Substitutions in a minibinder against a DUF563 domain-containing protein

The target was a DUF563 domain-containing protein from an Actinomycetota bacterium, possibly a single domain of it, and the starting design was a helical minibinder of 76 residues. All structures and binding effects described here were computed rather than measured.

Target sequence: MTFGHWLTEELVSLYVHEMSGFTGKYVIDDRHGEGLPSFVNESLVLLGIGDDRLITKLNGPTRFRSVTYAPVITHDFAAVYPDVYLGYREWMYAAAGVSEPTGGRRIWLARDQRLSGGRSGLINEDEVRELIERHGFEIEDPGQLPFADQIRMMADVSVWAGAHGSAARNALFMPRRSTVIECFSPYLANKSNSAYFRLLQHDYRMIMMETAYDDYPWGVEVFVDIEHLALILDGLDND

Starting design: MSEKEEKKLLKELKEIRKLVKKLEKKKQSGKYSPTDIPFDALDIVQMLKEVFESSDGNKKVRKEIKKILKELQKVL

Predicted structure:
Amino acid sequence: MTFGHWLTEELVSLYVHEMSGFTGKYVIDDRHGEGLPSFVNESLVLLGIGDDRLITKLNGPTRFRSVTYAPVITHDFAAVYPDVYLGYREWMYAAAGVSEPTGGRRIWLARDQRLSGGRSGLINEDEVRELIERHGFEIEDPGQLPFADQIRMMADVSVWAGAHGSAARNALFMPRRSTVIECFSPYLANKSNSAYFRLLQHDYRMIMMETAYDDYPWGVEVFVDIEHLALILDGLDND
Amino acid sequence: MSEKEEKKLLKELKEIRKLVKKLEKKKQSGKYSPTDIPFDALDIVQMLKEVFESSDGNKKVRKEIKKILKELQKVL
């Protein structure tokens, strides 16, 4: 279970149950006894879902008095049920103490390479840093923030940029019609984040990252097209 | 990979390349919202990813995918 799947799929299902008046227990996989990820525990605490509402270990066949299911929620669900996702967004804002998303900040998503499994990062990272800092970007690592602070931060963000990943689903909590700049590796790219950009009518820009290799395996070093990024950022400053 | 399977994938890549050329023409026309280009490009990337996953390491297919990606990059 990844942060992006938790944020936009599992937690949305929990929202639907809570809004229906469900008071029973949730079954959440503890990943073979490893314990729940911090973003799971922090979000449940934020929403007032205590341990008495959780079943995290099933040690064999288990009989339940009754079971309630939500439909399987996928990233496409935001395209089909936009009002559910907009209500979920407002629910999370209320829990995090956000009364109105105001924007104004420009954030580049930094990734801790240890958290990314040692996969190669951006080879021309220093050039990218120099460029984005000249354009007023702050560099943030969402993995270093408590869950509620990620929501609060995104409510203040008008321009989000970074490599494609599950953390880009935080764009759900940006002000409507904000700007999103995604840097893609073609072989890792998918449309899973685009539903949230469409839902909020974000101005979406794509930068294709390049490798020098004929074979595009996981972890190959990549470059951001600096000229393309500069063109986009200059355009934003003149708007 | 059989010679027949290789030819099938290369034929699919020729059709995908036509989509890249169509996207380039849309961008040049000025009748297209700048934000719509990335969404159409993602469809093309997904098609290329599916061909790549089917290529089973075939070097000829992978080279052609790289060429199409370079052409798409120039459109973006």

The binder sat on the target through its second and third helices. On helix 2, T35 rested against target D203, P38 against Y204, and F39 against S194, R198 and Y204. Binder L42 lay among target F184, K191, Y204 and M206, and neighbouring D43 formed a salt bridge with K191. Further along, V45, K49 and F52 met the target loop running from P186 to A189. Helix 3 supplied salt bridges from R62, K66 and K70 to target D215, D214 and E210, respectively, while binder L69, L72, Q73 and the terminal L76 gathered around target M208.

Each candidate carried one substitution and was compared with the working design, the best one up to that point.

Candidate 1. K66Y was evaluated, and the predicted verdict was neutral. On helix 3, the lysine had formed a salt bridge with target D214, and the tyrosine lay against the same aspartate without the charge pairing. Helix 2 also adjusted: V45 took over from L42 in touching target M206, Q46 hydrogen-bonded to the backbone of target K191, and K49 leaned on target A189. Either the salt bridge was worth little, as is common for exposed ion pairs, or the new contacts offset its loss. K66 was kept.

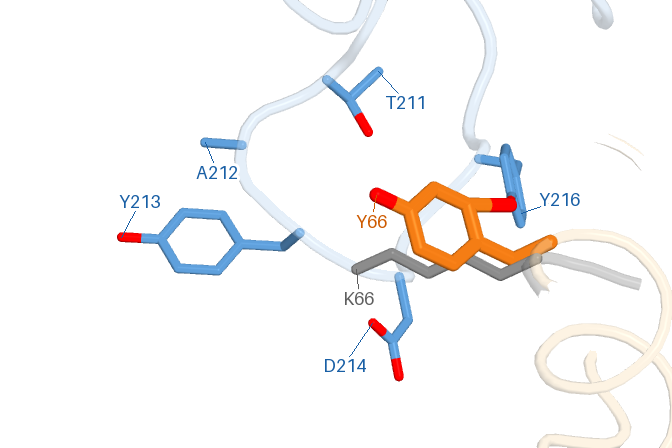
K66Y beside target D214 and Y216, with the old side chain in gray, the new one in orange and the target's residues in blue. The close-ups each come from a single predicted structure, whose polar contacts are dashed; the text follows the consensus of the predictions, so the two can differ.

Candidate 2. The binder bearing K63H was predicted to engage the target about as tightly as the working design. Neither lysine nor histidine at this helix 3 position held a lasting contact with the target, and the only addition was between binder V45 and target F184. A side chain with no partner presumably had little influence on the interface, and the substitution was dropped.

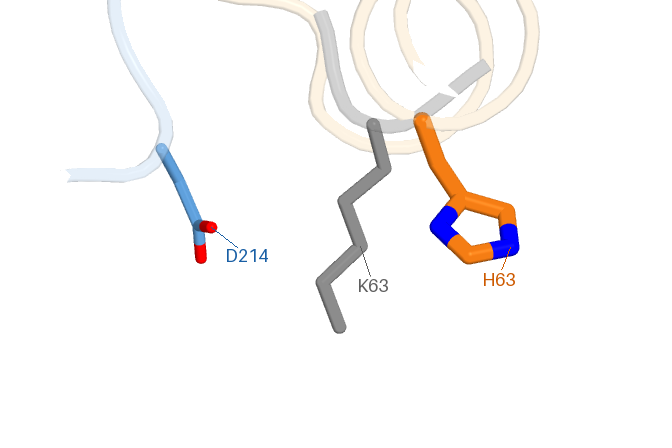
K63H, shown with target D214.

Candidate 3. The L72Q variant was judged equivalent to the working design in modelled binding. The helix 3 leucine had made a hydrophobic contact with target M208, whereas the polar glutamine found no consistent partner, and the binder adopted a different pose. The tie suggested that the leucine contact was dispensable, although the changed pose made this a less clean comparison. L72 stayed.

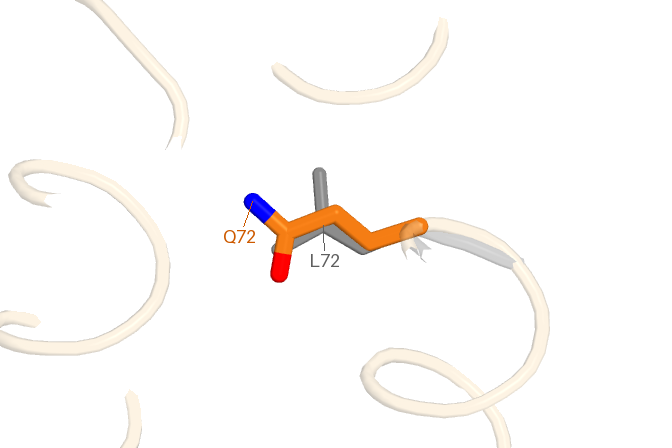
L72Q, with the old binder laid onto the new pose and no target residue near enough to be drawn.

Candidate 4. With K49S, predicted binding was better than that of the working design. The helix 2 lysine had lain against target Y187 while hydrogen-bonding to the backbone of target A189. Serine gave up the packing on the ring but kept a hydrogen bond to that backbone. Nearby, binder V45 gained contacts with target A189 and M206, and Q46 bonded to the backbone of target K191, while the salt bridge from K70 to target E210 disappeared.

A short hydroxyl side chain may have let the helix settle against the loop without having to immobilise a long, flexible lysine. Two of the added contacts had also appeared with K66Y, to no net benefit, so they were unlikely to be the whole explanation. K49S was carried forward into the working design.

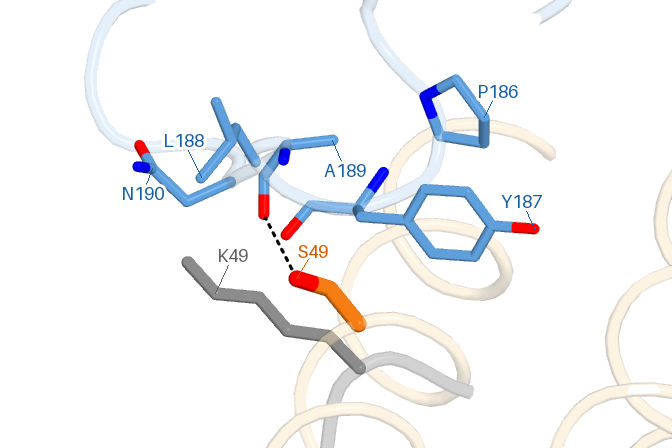
K49S beside the target loop from P186 to N190, including Y187 and A189.

Candidate 5. The complex formed with L72R was predicted to be about as tight as that of the working design. The leucine's contact with target M208 was lost, the pose was again different, and the arginine ended up near target R205, a like charge. That pairing would ordinarily be unfavourable, and the contacts did not show what compensated for it. Together with L72Q, the result suggested that position 72 did not need to be hydrophobic. The substitution was not adopted.

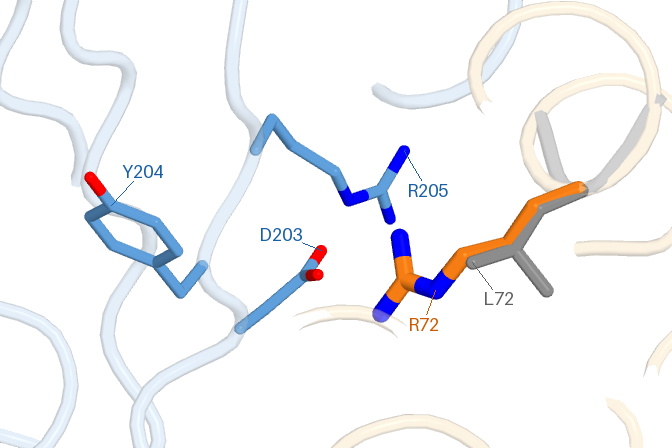
L72R near target D203, Y204 and R205, with the old binder laid onto the new pose.

Candidate 6. L42P appeared to impair modelled binding. In the middle of helix 2, the leucine had nestled against target F184, K191 and Y204. Proline kept Y204 but otherwise met S194 and F197, as the binder shifted. Binder D43 picked up a hydrogen bond to target S194 and a salt bridge with R198, and V45 reached target F184. However, T35, P38 and F39 lost their contacts with target D203, Y204 and S194, respectively. Proline lacks both the reach of leucine and the backbone NH that a helix needs, so it probably filled the site poorly and strained the helix. L42 was retained.

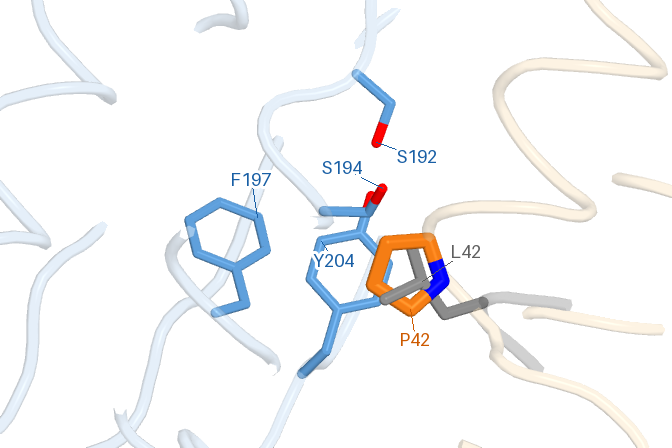
L42P with target S194, F197 and Y204, the old binder being laid onto the new pose.

Candidate 7. L42F was evaluated, and the predicted verdict was a loss. Phenylalanine kept the leucine's partners, target F184, K191 and Y204, and added A189, N190 and M206. The start of helix 2 rearranged, however. Binder T35 left target D203 and, along with D36, bonded to target R198. P38 reached target M206, while F39 lost target F197 and Y204. The larger ring touched more of the target but may have displaced its neighbours from better positions. With both proline and phenylalanine faring worse, the site seemed to favour the size and shape of leucine, which stayed.

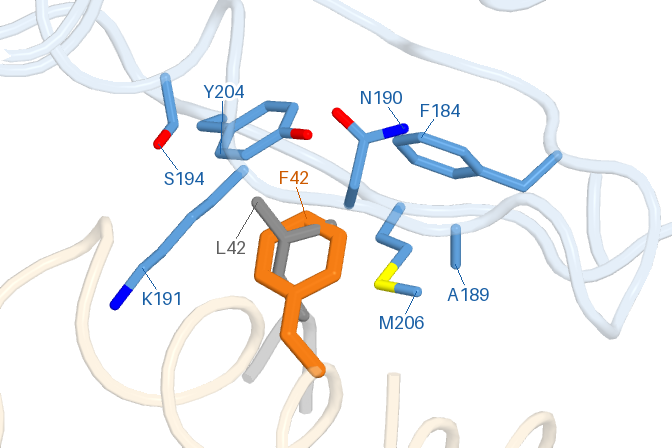
L42F among target F184, A189, N190, K191, Y204 and M206.

Candidate 8. The binder bearing A41Y was predicted to engage the target far less tightly than the working design. The helix 2 alanine had only grazed target M206. With tyrosine there, the binder could not be placed reliably, so no new contacts could be read. A plausible inference was that alanine occupied a narrow space where a large ring disrupted either the approach to the target or the binder's own packing. A41 was kept.

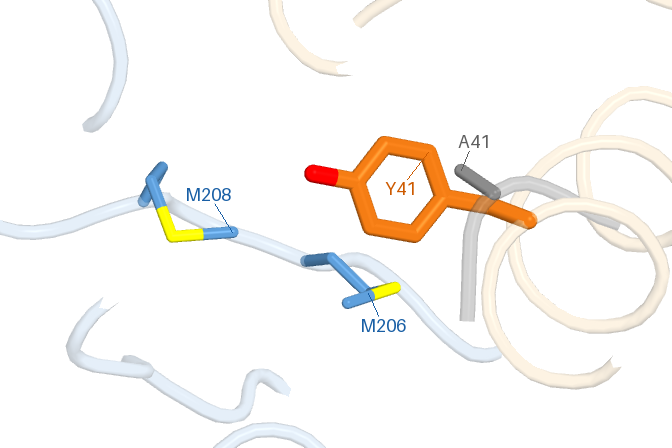
A41Y, shown with target M206 and M208.

Candidate 9. The L76F variant was judged worse than the working design in computed binding. The terminal leucine had only brushed target M206, M208 and H228, and phenylalanine pressed more firmly on the two methionines. Aromatic rings often pair well with methionine, but here binder T35 lost target D203 and V45 lost target A189. Making room for the ring at the chain's end may have cost helix 2 some of its fit. The substitution was rejected.

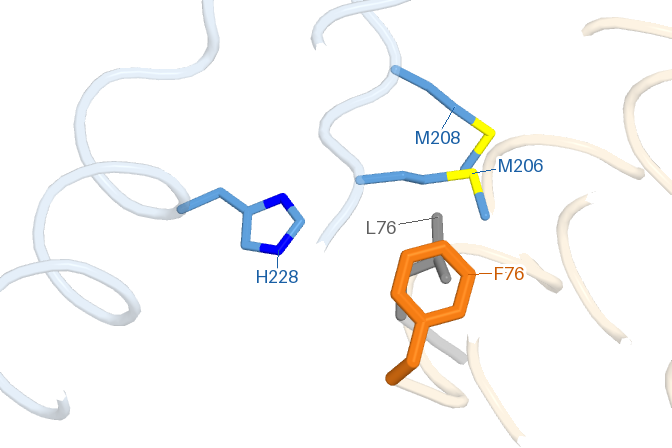
L76F beside target M206, M208 and H228.

Candidate 10. With P38H, predicted binding was far better than that of the working design. The proline, early in helix 2, had rested against target Y204 and R205. Histidine kept both contacts and added a hydrogen bond to the backbone of target M206, in the same strand. Around it, binder P34 came against target R205, and T35 formed hydrogen bonds with target D203 and the backbone of Y204. On helix 3, L69 lost target P186 and M208, and L72 lost M208.

Backbone groups along an exposed strand offer well-positioned hydrogen-bond partners, which an imidazole ring can use and a proline side chain cannot. Removing proline may also have relaxed the helix. The gain suggested that securing helix 2 to this strand outweighed the hydrophobic contacts surrendered by helix 3. P38H joined K49S in the working design.

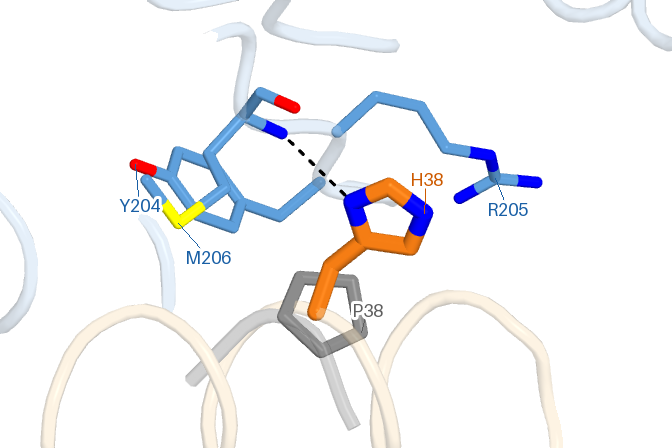
P38H beside target Y204, R205 and M206.

Candidate 11. The complex formed with F52H was predicted to be no different in strength from that of the working design. Late in helix 2, phenylalanine had touched both target Y187 and Y216, while histidine touched only Y187. A smaller, more polar ring apparently sufficed, which implied that the Y216 contact added little. F52 remained.

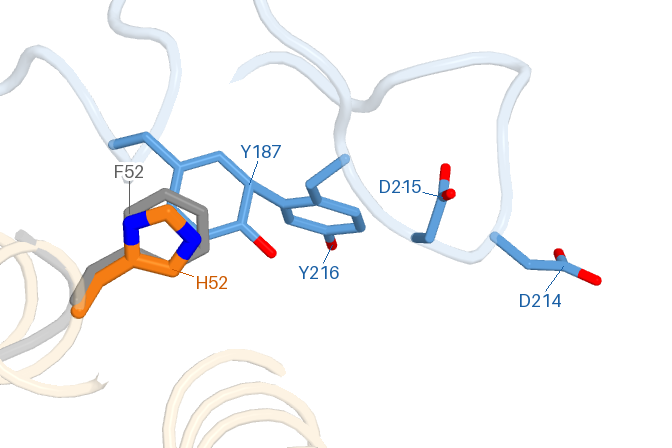
F52H with target Y187 and Y216.

Candidate 12. L76I appeared to have no effect on modelled binding. The leucine had been in only marginal contact with target M206 and H228. Isoleucine lay against H228 and also hydrogen-bonded to it through the binder's backbone. Contacts at a chain terminus are often mobile and exposed to water, which may be why these brought no advantage. L76 was kept.

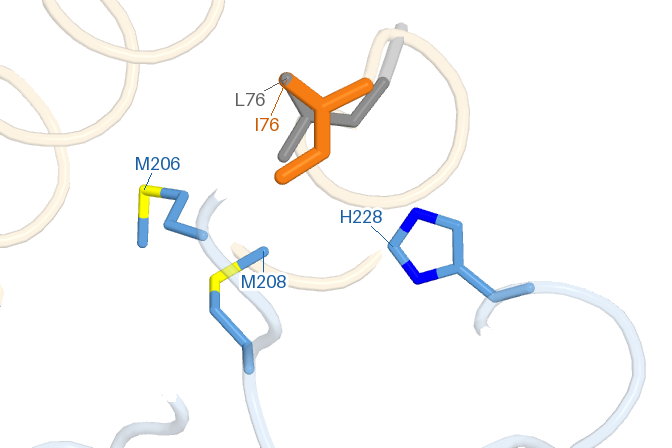
L76I with target M206, M208 and H228.

Candidate 13. Q73I was evaluated, and the predicted verdict was neutral. The glutamine, near the end of helix 3, had just skimmed target M208 and E210, and isoleucine made fuller contact with both. Any benefit from a hydrophobic group beside the methionine may have been cancelled by placing it against a charged glutamate. The working design was unchanged.

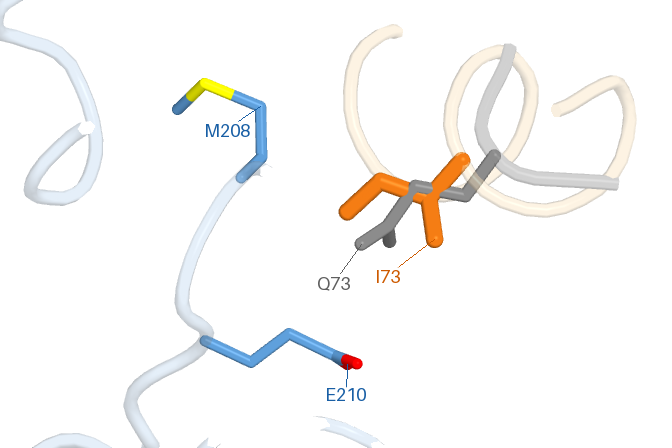
Q73I beside target M208 and E210.

Candidate 14. The binder bearing I65L was predicted to engage the target about as tightly as the working design. Both isomers sat against target Y187 from helix 3. Binder S49 also came against Y187, and L69 regained target M208, without a detectable benefit. The tyrosine seemed to accept either aliphatic shape, and I65 stayed.

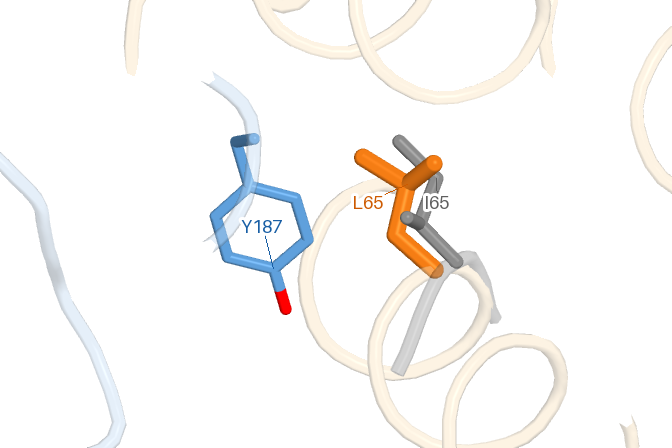
I65L beside target Y187.

Candidate 15. The L76A variant was judged equivalent to the working design in computed binding. Alanine gave up the leucine's faint contacts with target M206 and H228 and, like isoleucine, allowed a hydrogen bond from the binder's backbone to H228. Since trimming the side chain cost nothing evident, it probably contributed little. Position 76 thus tolerated small and branched aliphatic residues, whereas phenylalanine had been unfavourable in the design that preceded P38H. The substitution was not carried forward.

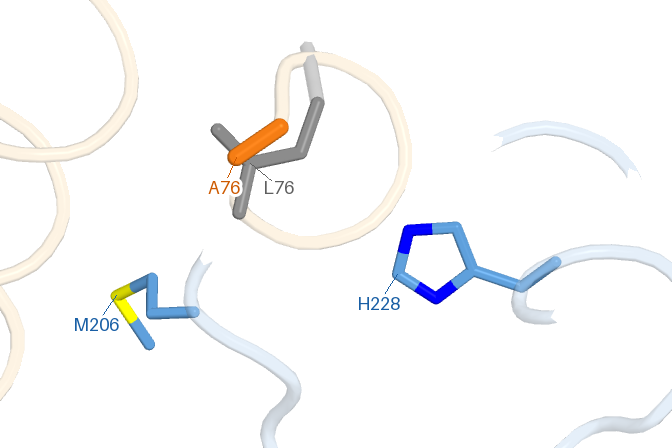
L76A with target M206 and H228.

Candidate 16. With E53R, predicted binding was about equal to that of the working design. The glutamate on helix 2 had scarcely reached target L188, and arginine formed no persistent contact, although binder Q73 gained a hydrogen bond to target H228. With no charged partner engaged, reversing the charge presumably had little to act on. E53 was retained.

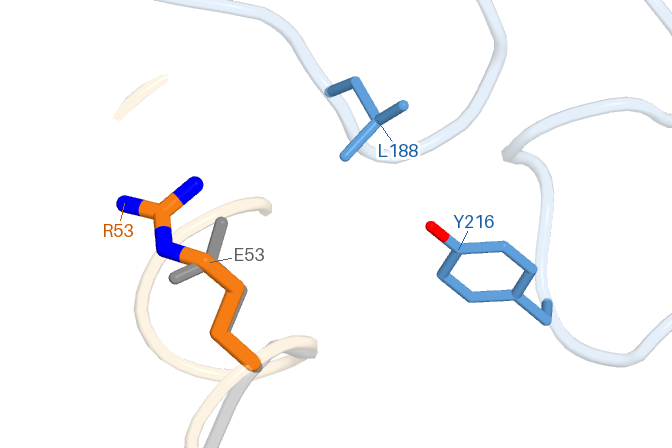
E53R, shown with target L188 and Y216.

The best design overall carried P38H+K49S. Its predicted binding was far better than that of the starting design, and its interface was modelled with confidence.

Final design: MSEKEEKKLLKELKEIRKLVKKLEKKKQSGKYSPTDIHFDALDIVQMLSEVFESSDGNKKVRKEIKKILKELQKVL

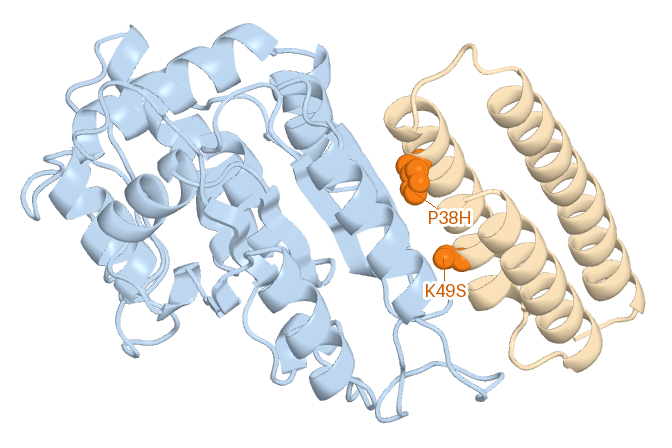
The whole final complex, with the target in pale blue, the binder in pale orange and the side chains that differ from the start as orange spheres.

For this target, the predictions favoured a binder whose helix 2 carried the interface and made hydrogen bonds to the target's backbone in two regions. At the target strand from D203 to M206, they favoured histidine at binder position 38, which combined packing with a backbone hydrogen bond and was supported by P34 and T35. At the target loop, they favoured a small polar serine at position 49, which in the final model bonded to the backbones of Y187 and A189. Between these regions, the preferred residues were a small alanine at 41 and a leucine at 42, the latter fitted against target F184, K191, Y204 and M206. Binder F39, V45, Q46 and the salt bridge from D43 to target K191 completed this face, though none was tested by substitution.

The periphery was more permissive. Target Y187 accepted either ring tried at binder position 52 and either aliphatic residue at 65, while the substitutions at 53, 63, 66, 72 and 73 left predicted binding about the same. The predictions argued against proline or phenylalanine at 42, tyrosine at 41 and phenylalanine at 76, and they gave no reason to add bulk merely to touch more of the target.